Scientist: The starting design is a 68-residue minibinder against a Bys1 family protein from Hypocreales.

The target sequence is: MFNKTSILAVGAALVNLASAIGHAKITNSCAFNVTAWSVGSNTAGPYLLTADGGTYDEVLTKDPTTGGRSLKITLEEDGLYNGKAQTNYAYTLDGDKVWYDLSNVFGDPFKGHKLVVASDNPACPSIVLDDGVPTGKNHVKTCESNSSVTLTLCAK

The binder starts as: QKRKESEELRKKEEKFEKQYEETKKKYEEYSKSGEDDDESEYLKRMALIALYELEDGLQALQERLEAQ

Modelled complex:
Amino acid sequence: MFNKTSILAVGAALVNLASAIGHAKITNSCAFNVTAWSVGSNTAGPYLLTADGGTYDEVLTKDPTTGGRSLKITLEEDGLYNGKAQTNYAYTLDGDKVWYDLSNVFGDPFKGHKLVVASDNPACPSIVLDDGVPTGKNHVKTCESNSSVTLTLCAK
Amino acid sequence: QKRKESEELRKKEEKFEKQYEETKKKYEEYSKSGEDDDESEYLKRMALIALYELEDGLQALQERLEAQ
């Protein structure tokens, strides 16, 4: 008796729900260096993002105290603690959603330069600041948390 | 005089204190809101992150002023 019924498992069709949590990224397309920090209940950095393509990348993280992180960018290497103008790319991770926005404090360090937050998931809404300056109301957007969302400095 | 350096640090401290008080008001406003929606919760969390950062910045500025 030979049973060759090789019902190979099915198996695989895994929905990408096993897919990893997305990433928050910064791409520096400016002709000048910038400095970034990742801030939540603690501060990580400084990180140098070199001109013409320097990048920062972190896995989306739910900070245990604050629920999210703010990726803060200054033109100056020591800008975070010297009251220099900052652009803040912030997010929270809430279940299967990531919420994100873009704001400035102490001035507008990228005034005159386009800022874009966009995702590799085309369903994610983007944030576009054509002149690097927030335009009134908050710009909070949300998307699936398995999406990666990138701030591009000095977008074309 | 060297007092210019201390005066510049005091101006930075005032800037951080002003931002801290503004952010604290926003945090309290978001916390008192009767609305229990996700955007209101997001805004509260952003204010909390900012308060943590501003406290660290004020501490750093005050230490520099004491070293003057």

How does it sit?

Colleague: It uses two helices. On the first, K12, K15, F16 and Q19 meet the target's Y81 to G83, V105 and F106. The second lays Y42 and M46 against the target's strands near A90, I49 beside target V39, and Y52 along the loop at target T65 and T66. All structures and binding effects here are computed, not measured.

Scientist: Each mutant is compared with the template, the best design so far. Binder I49 touches the target's V39, G40, T66, G68 and R69. What happens to binding with I49L?

Colleague: It likely drops sharply, and the mutant has no reliable modelled placement. Leucine is the same size as isoleucine but branches farther from the backbone, so this spot may be sensitive to shape.

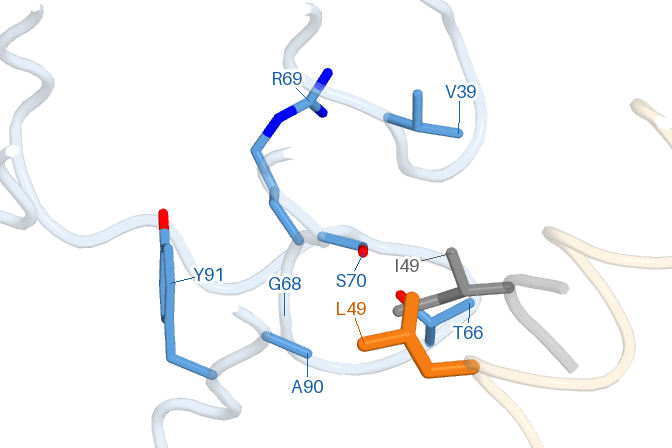
Binder I49L near target V39, T66, G68 and R69, with the old side chain gray, the new one orange and target residues blue. Only one of the repeated predictions is pictured each time, with dashes for its possible hydrogen bonds; only those that persist from model to model count as bonds in the text.

Scientist: Binder K12 lies against target N82 and hydrogen-bonds to it. Any binding penalty from K12E?

Colleague: Yes, a large predicted penalty. Glutamate still touches N82, but the hydrogen bond is gone. Either that loss or the reversed charge could be responsible.

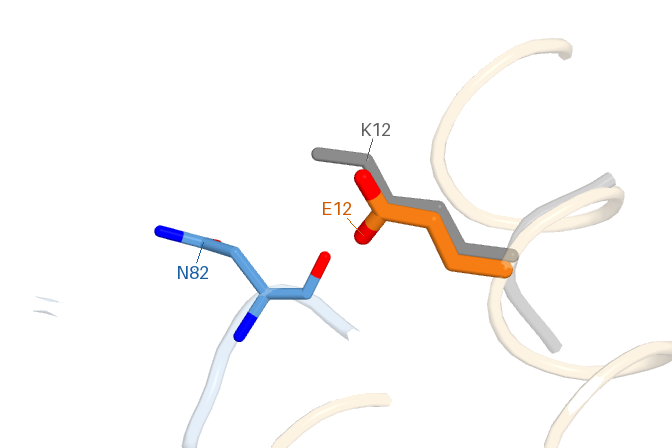
Binder K12E beside target N82.

Scientist: Binder K15 hydrogen-bonds to the backbone of target G83 and rests on F106. How would a mutant pairing K15I with K12G, at the N82 contact, compare with the template?

Colleague: It is predicted to bind far more weakly, with no trustworthy pose to inspect. Neither new side chain can hydrogen-bond, and glycine may loosen the helix, but the two effects can't be separated.

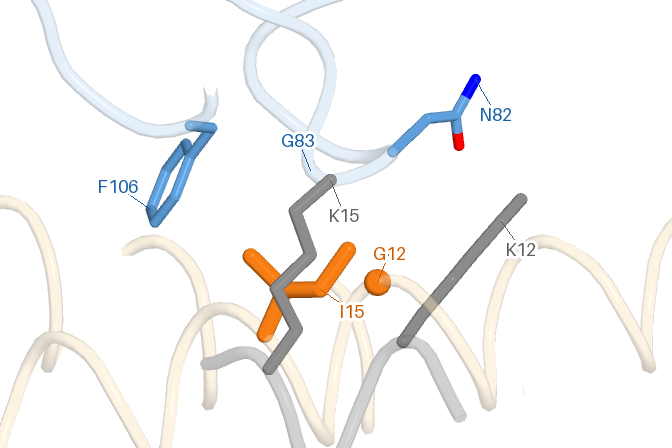
Binder K15I and K12G near target N82, G83 and F106.

Scientist: Back to binder I49, between target V39 and the stretch from T66 to R69. Should I49V go into affinity maturation?

Colleague: Yes, it is predicted to boost binding greatly and becomes the template. Valine keeps target V39, T66 and G68 while releasing G40 and R69. Binder R45 gains a salt bridge to target D94, and binder M46 reaches target S70. Valine retains isoleucine's branching near the backbone with one carbon fewer, which may let the helix settle better.

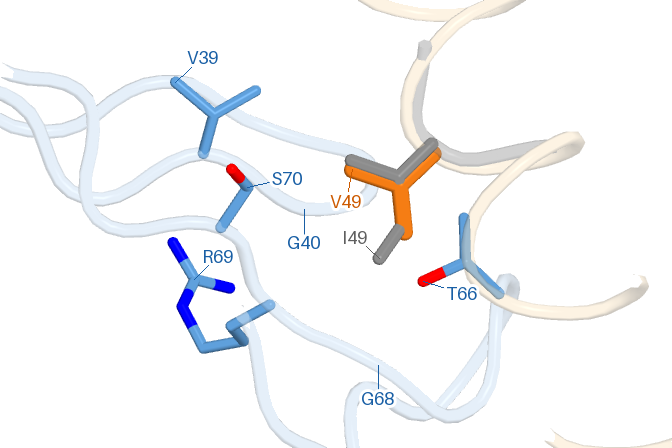
Binder I49V near target V39, G40, T66, G68 and R69.

Scientist: Binder D38 touches target W99, V49 sits at target V39, T66 and G68, and G57 grazes target Y81. How does binding respond to D38F, V49L and G57A together?

Colleague: It likely falls a long way. F38 spreads over target T92, D94 and W99, while A57 still only grazes Y81. L49 trades target V39 and G68 for G40, R69 and S70, and binder Y42 loses target Y91 and Y100. Leucine is the natural suspect given I49L, though the other replacements may contribute.

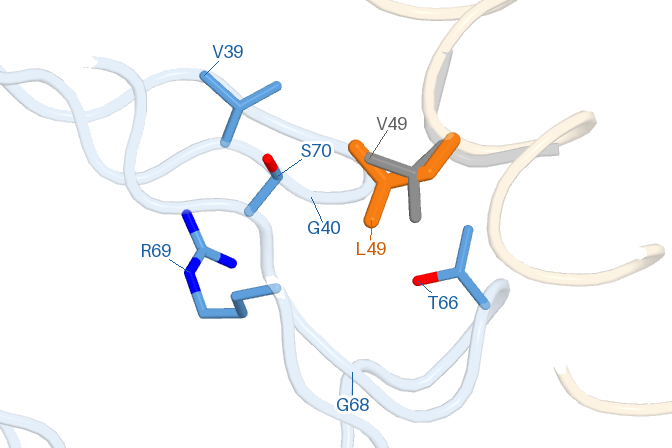
Binder V49L near target V39, G40, T66, G68, R69 and S70.

Scientist: Binder Y52 covers target S41, T65 and T66, and K12 still bonds to target N82. Is there a penalty for K12I with Y52L?

Colleague: None is predicted, and no bonus either, so the template stands. I12 touches N82 without a hydrogen bond, and L52 only skims T65 and T66. That bond seems dispensable, which suggests the trouble with K12E is its negative charge.

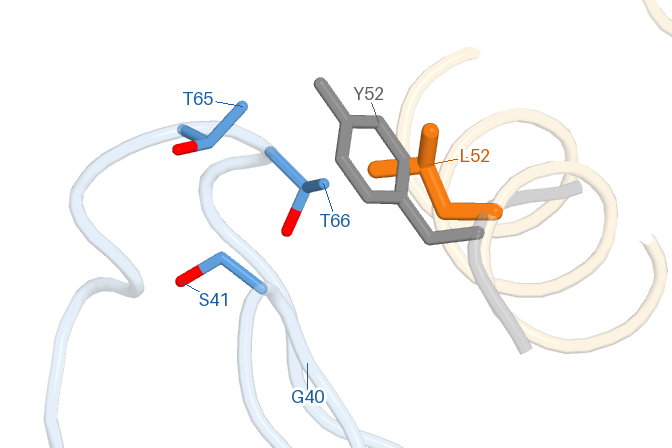
Binder Y52L near target S41, T65 and T66.

Scientist: Does K15S alone, replacing the binder lysine at target G83 and F106, bind more or less tightly than the template?

Colleague: Much less tightly in the modelling. Serine loses the bond to the G83 backbone and hardly reaches F106. Lysine probably suits this spot because its long carbon chain can lie on the ring while its amine reaches the backbone.

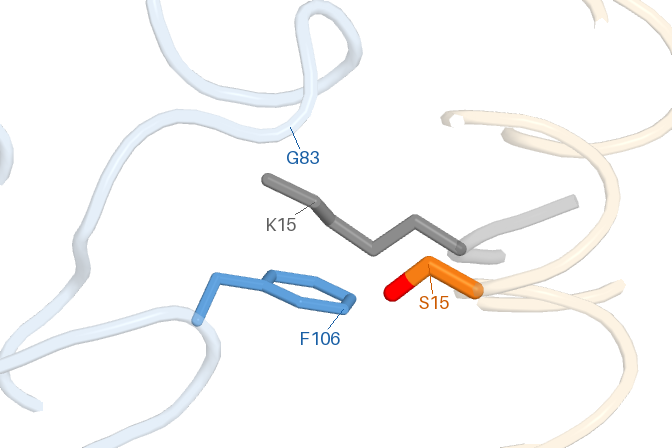
Binder K15S near target G83 and F106.

Scientist: Binder F16 nestles against target Y81, G83 and F106, and R64 hydrogen-bonds to target N82. Are F16E and R64Y worth taking forward together?

Colleague: No, they are predicted to undermine binding badly, and the complex has no dependable pose. A carboxylate should fit poorly between aromatic rings, but losing the arginine could matter too.

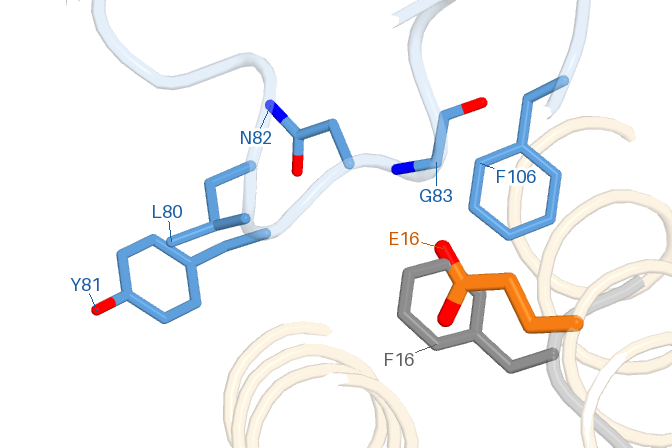
Binder F16E near target Y81, G83 and F106.

Scientist: Binder D38 touches target W99, E41 has no stable partner, and L43 only brushes target N138 and V140. What do D38G, E41K and L43R do to binding?

Colleague: It likely goes up, and all three enter the template. K41 forms a salt bridge with target D94, R43 hydrogen-bonds to N138, and G38 makes little contact. Binder Y42 loses its hydrogen bonds to the backbone of target A90 and D101. Less negative charge near D94 plausibly helps, but no single replacement can take the credit.

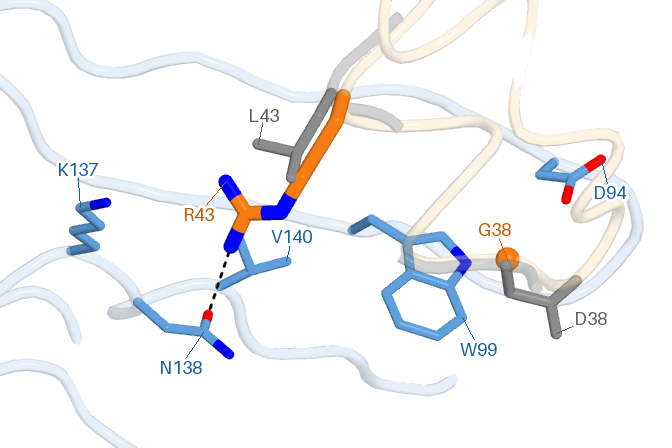
Binder D38G and L43R near target D94, W99, N138 and V140.

Scientist: Binder D56 leans on target Y81. Does D56E carry a penalty?

Colleague: Neither a penalty nor a bonus is predicted, so D56 stays. The longer glutamate hydrogen-bonds to target T43 and Y81. Those bonds may simply replace ones to water, giving little net gain.

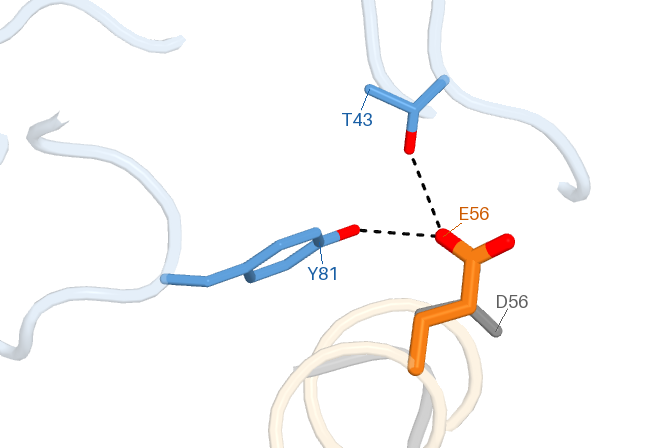
Binder D56E near target T43 and Y81.

Scientist: Binder R43 hydrogen-bonds to target N138. Would the R43Y mutant be a stronger or weaker binder?

Colleague: Neither; predicted binding is about the same, and the template keeps arginine. Tyrosine lies against target V140 and bonds to its backbone instead. One attachment to this loop seems to substitute for another.

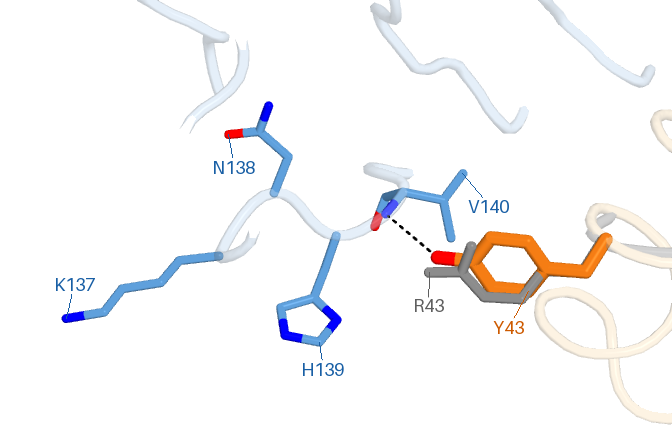
Binder R43Y near target N138 and V140.

Scientist: Binder Y42 spans target A90, Y91, T92, W99, D101 and V140. F16 meets target Y81, G83 and F106, and L48 touches target T66. Should a mutant with F16L, Y42A and L48A go forward?

Colleague: No, it is expected to weaken binding severely. A42 retains only W99, L16 only F106, and A48 scarcely reaches T66. Lost nonpolar surface is the likely cause, with the most contact lost at binder position 42, though the three effects are entangled.

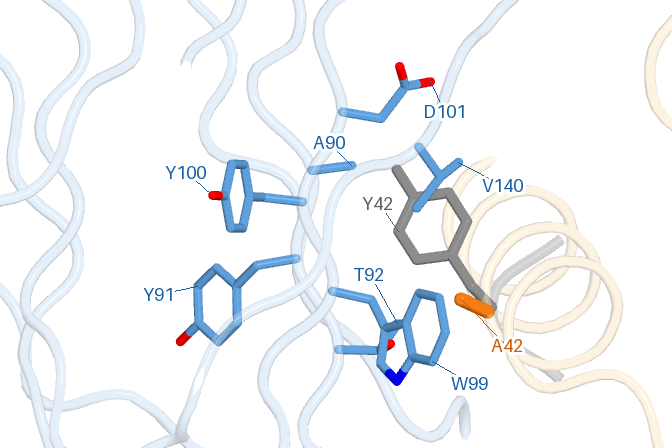
Binder Y42A near target A90, Y91, T92, W99, D101 and V140.

Scientist: What happens to binding when R43W and D56P replace the binder residues at target N138 and Y81, respectively?

Colleague: It likely goes down. W43 trades the N138 bond for contact with target D101 and V140, while P56 has no lasting target contact. Proline tends to disrupt a helix, and binder position 43 already tolerates tyrosine, so I suspect D56P, without being able to clear tryptophan.

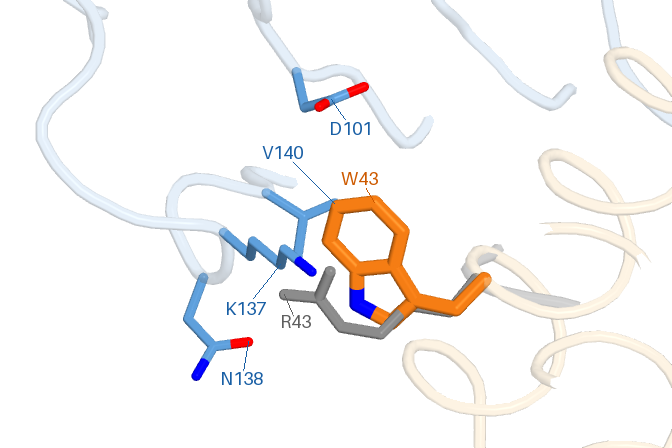
Binder R43W near target D101, N138 and V140.

Scientist: Any penalty from Y52L by itself, where the binder's tyrosine covers target S41, T65 and T66?

Colleague: None in the prediction, and no gain, so tyrosine remains. Leucine makes only glancing contact with S41 and T66. As in the pairing with K12I, the ring appears to contribute little.

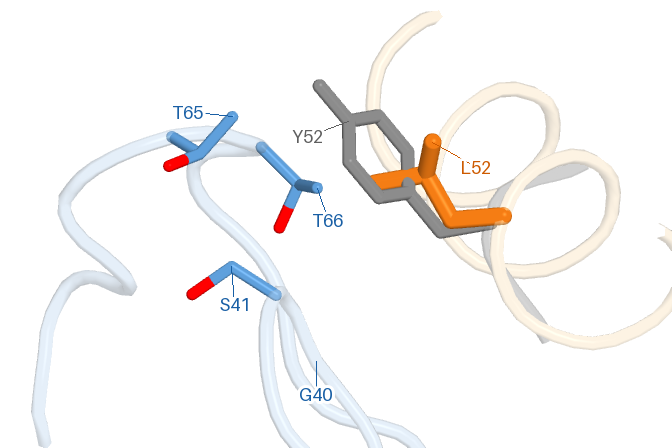
Binder Y52L near target S41, T65 and T66.

Scientist: Binder Y42 lies across the strands around target T92 and W99. E53 touches target V39 and forms a salt bridge with K72. Does a mutant with Y42F and E53N hold the target more or less firmly than the template?

Colleague: More firmly, by prediction, and it becomes the template. F42 keeps the tyrosine's contacts and adds target Y100. N53 stays against V39 and K72, giving up the salt bridge but hydrogen-bonding to target Y81. The ring may sit more comfortably without its hydroxyl, or the new bond may help; neither replacement is tested alone.

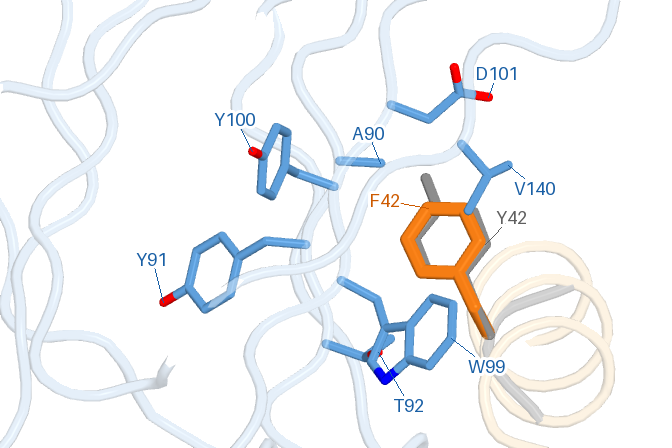
Binder Y42F near target A90, T92, W99, Y100, D101 and V140.

Scientist: Binder K12 bonds to target N82, and E13 has no consistent partner. E39 touches target W99 and V140 and hydrogen-bonds to N138. Should K12I, E13Q and E39K go into affinity maturation?

Colleague: They are optional, since predicted binding is essentially unaffected, and the template stays. I12 still touches N82, Q13 remains unengaged, and K39 contacts W99, N138 and V140 without the hydrogen bond. Binder D56 and A60 lose target Y81. Binder position 39 seems to accept either charge, unless the replacements offset one another.

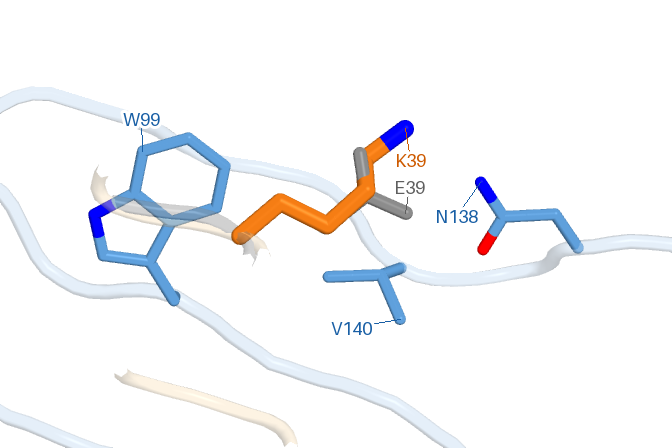
Binder E39K near target W99, N138 and V140.

Scientist: Which design comes out best overall?

Colleague: The one carrying D38G, E41K, Y42F, L43R, I49V and E53N. It is predicted to bind far better than the start, with a confidently modelled interface.

Its sequence is: QKRKESEELRKKEEKFEKQYEETKKKYEEYSKSGEDDGESKFRKRMALVALYNLEDGLQALQERLEAQ

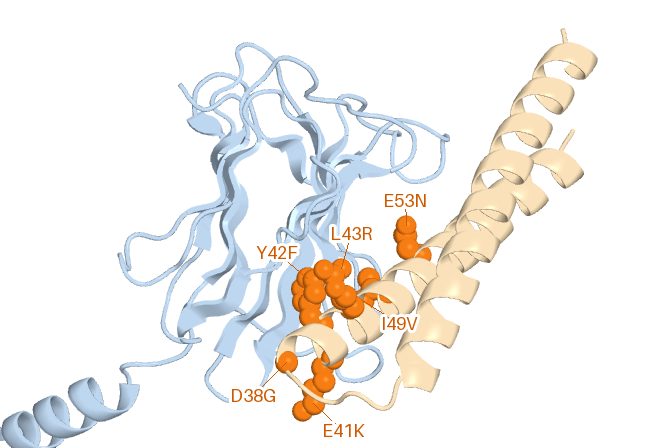
The final complex, with the target pale blue, the binder pale orange and side chains that differ from the start shown as orange spheres.

Scientist: So what does this target want from a binder?

Colleague: The predictions favor a small, branched valine at binder position 49, against target V39, T66 and G68, and a long lysine at 15, reaching target G83 and F106. They also favor aromatic rings at 16, by target Y81 and F106, and at 42, across the strands around T92 and W99, though that evidence comes from combined replacements. The same caution applies to positive charge near target D94, where binder K41 joins R45, and to asparagine at 53, bonding to target Y81.

Binder positions 39, 43 and 52 look more forgiving, 12 accepts isoleucine, and 56 takes either acid. The predictions argue against leucine at 49, glutamate at 12 and serine at 15, and less directly against shrinking the aromatic rings at 16 and 42, putting an acid at 16 or placing proline at 56.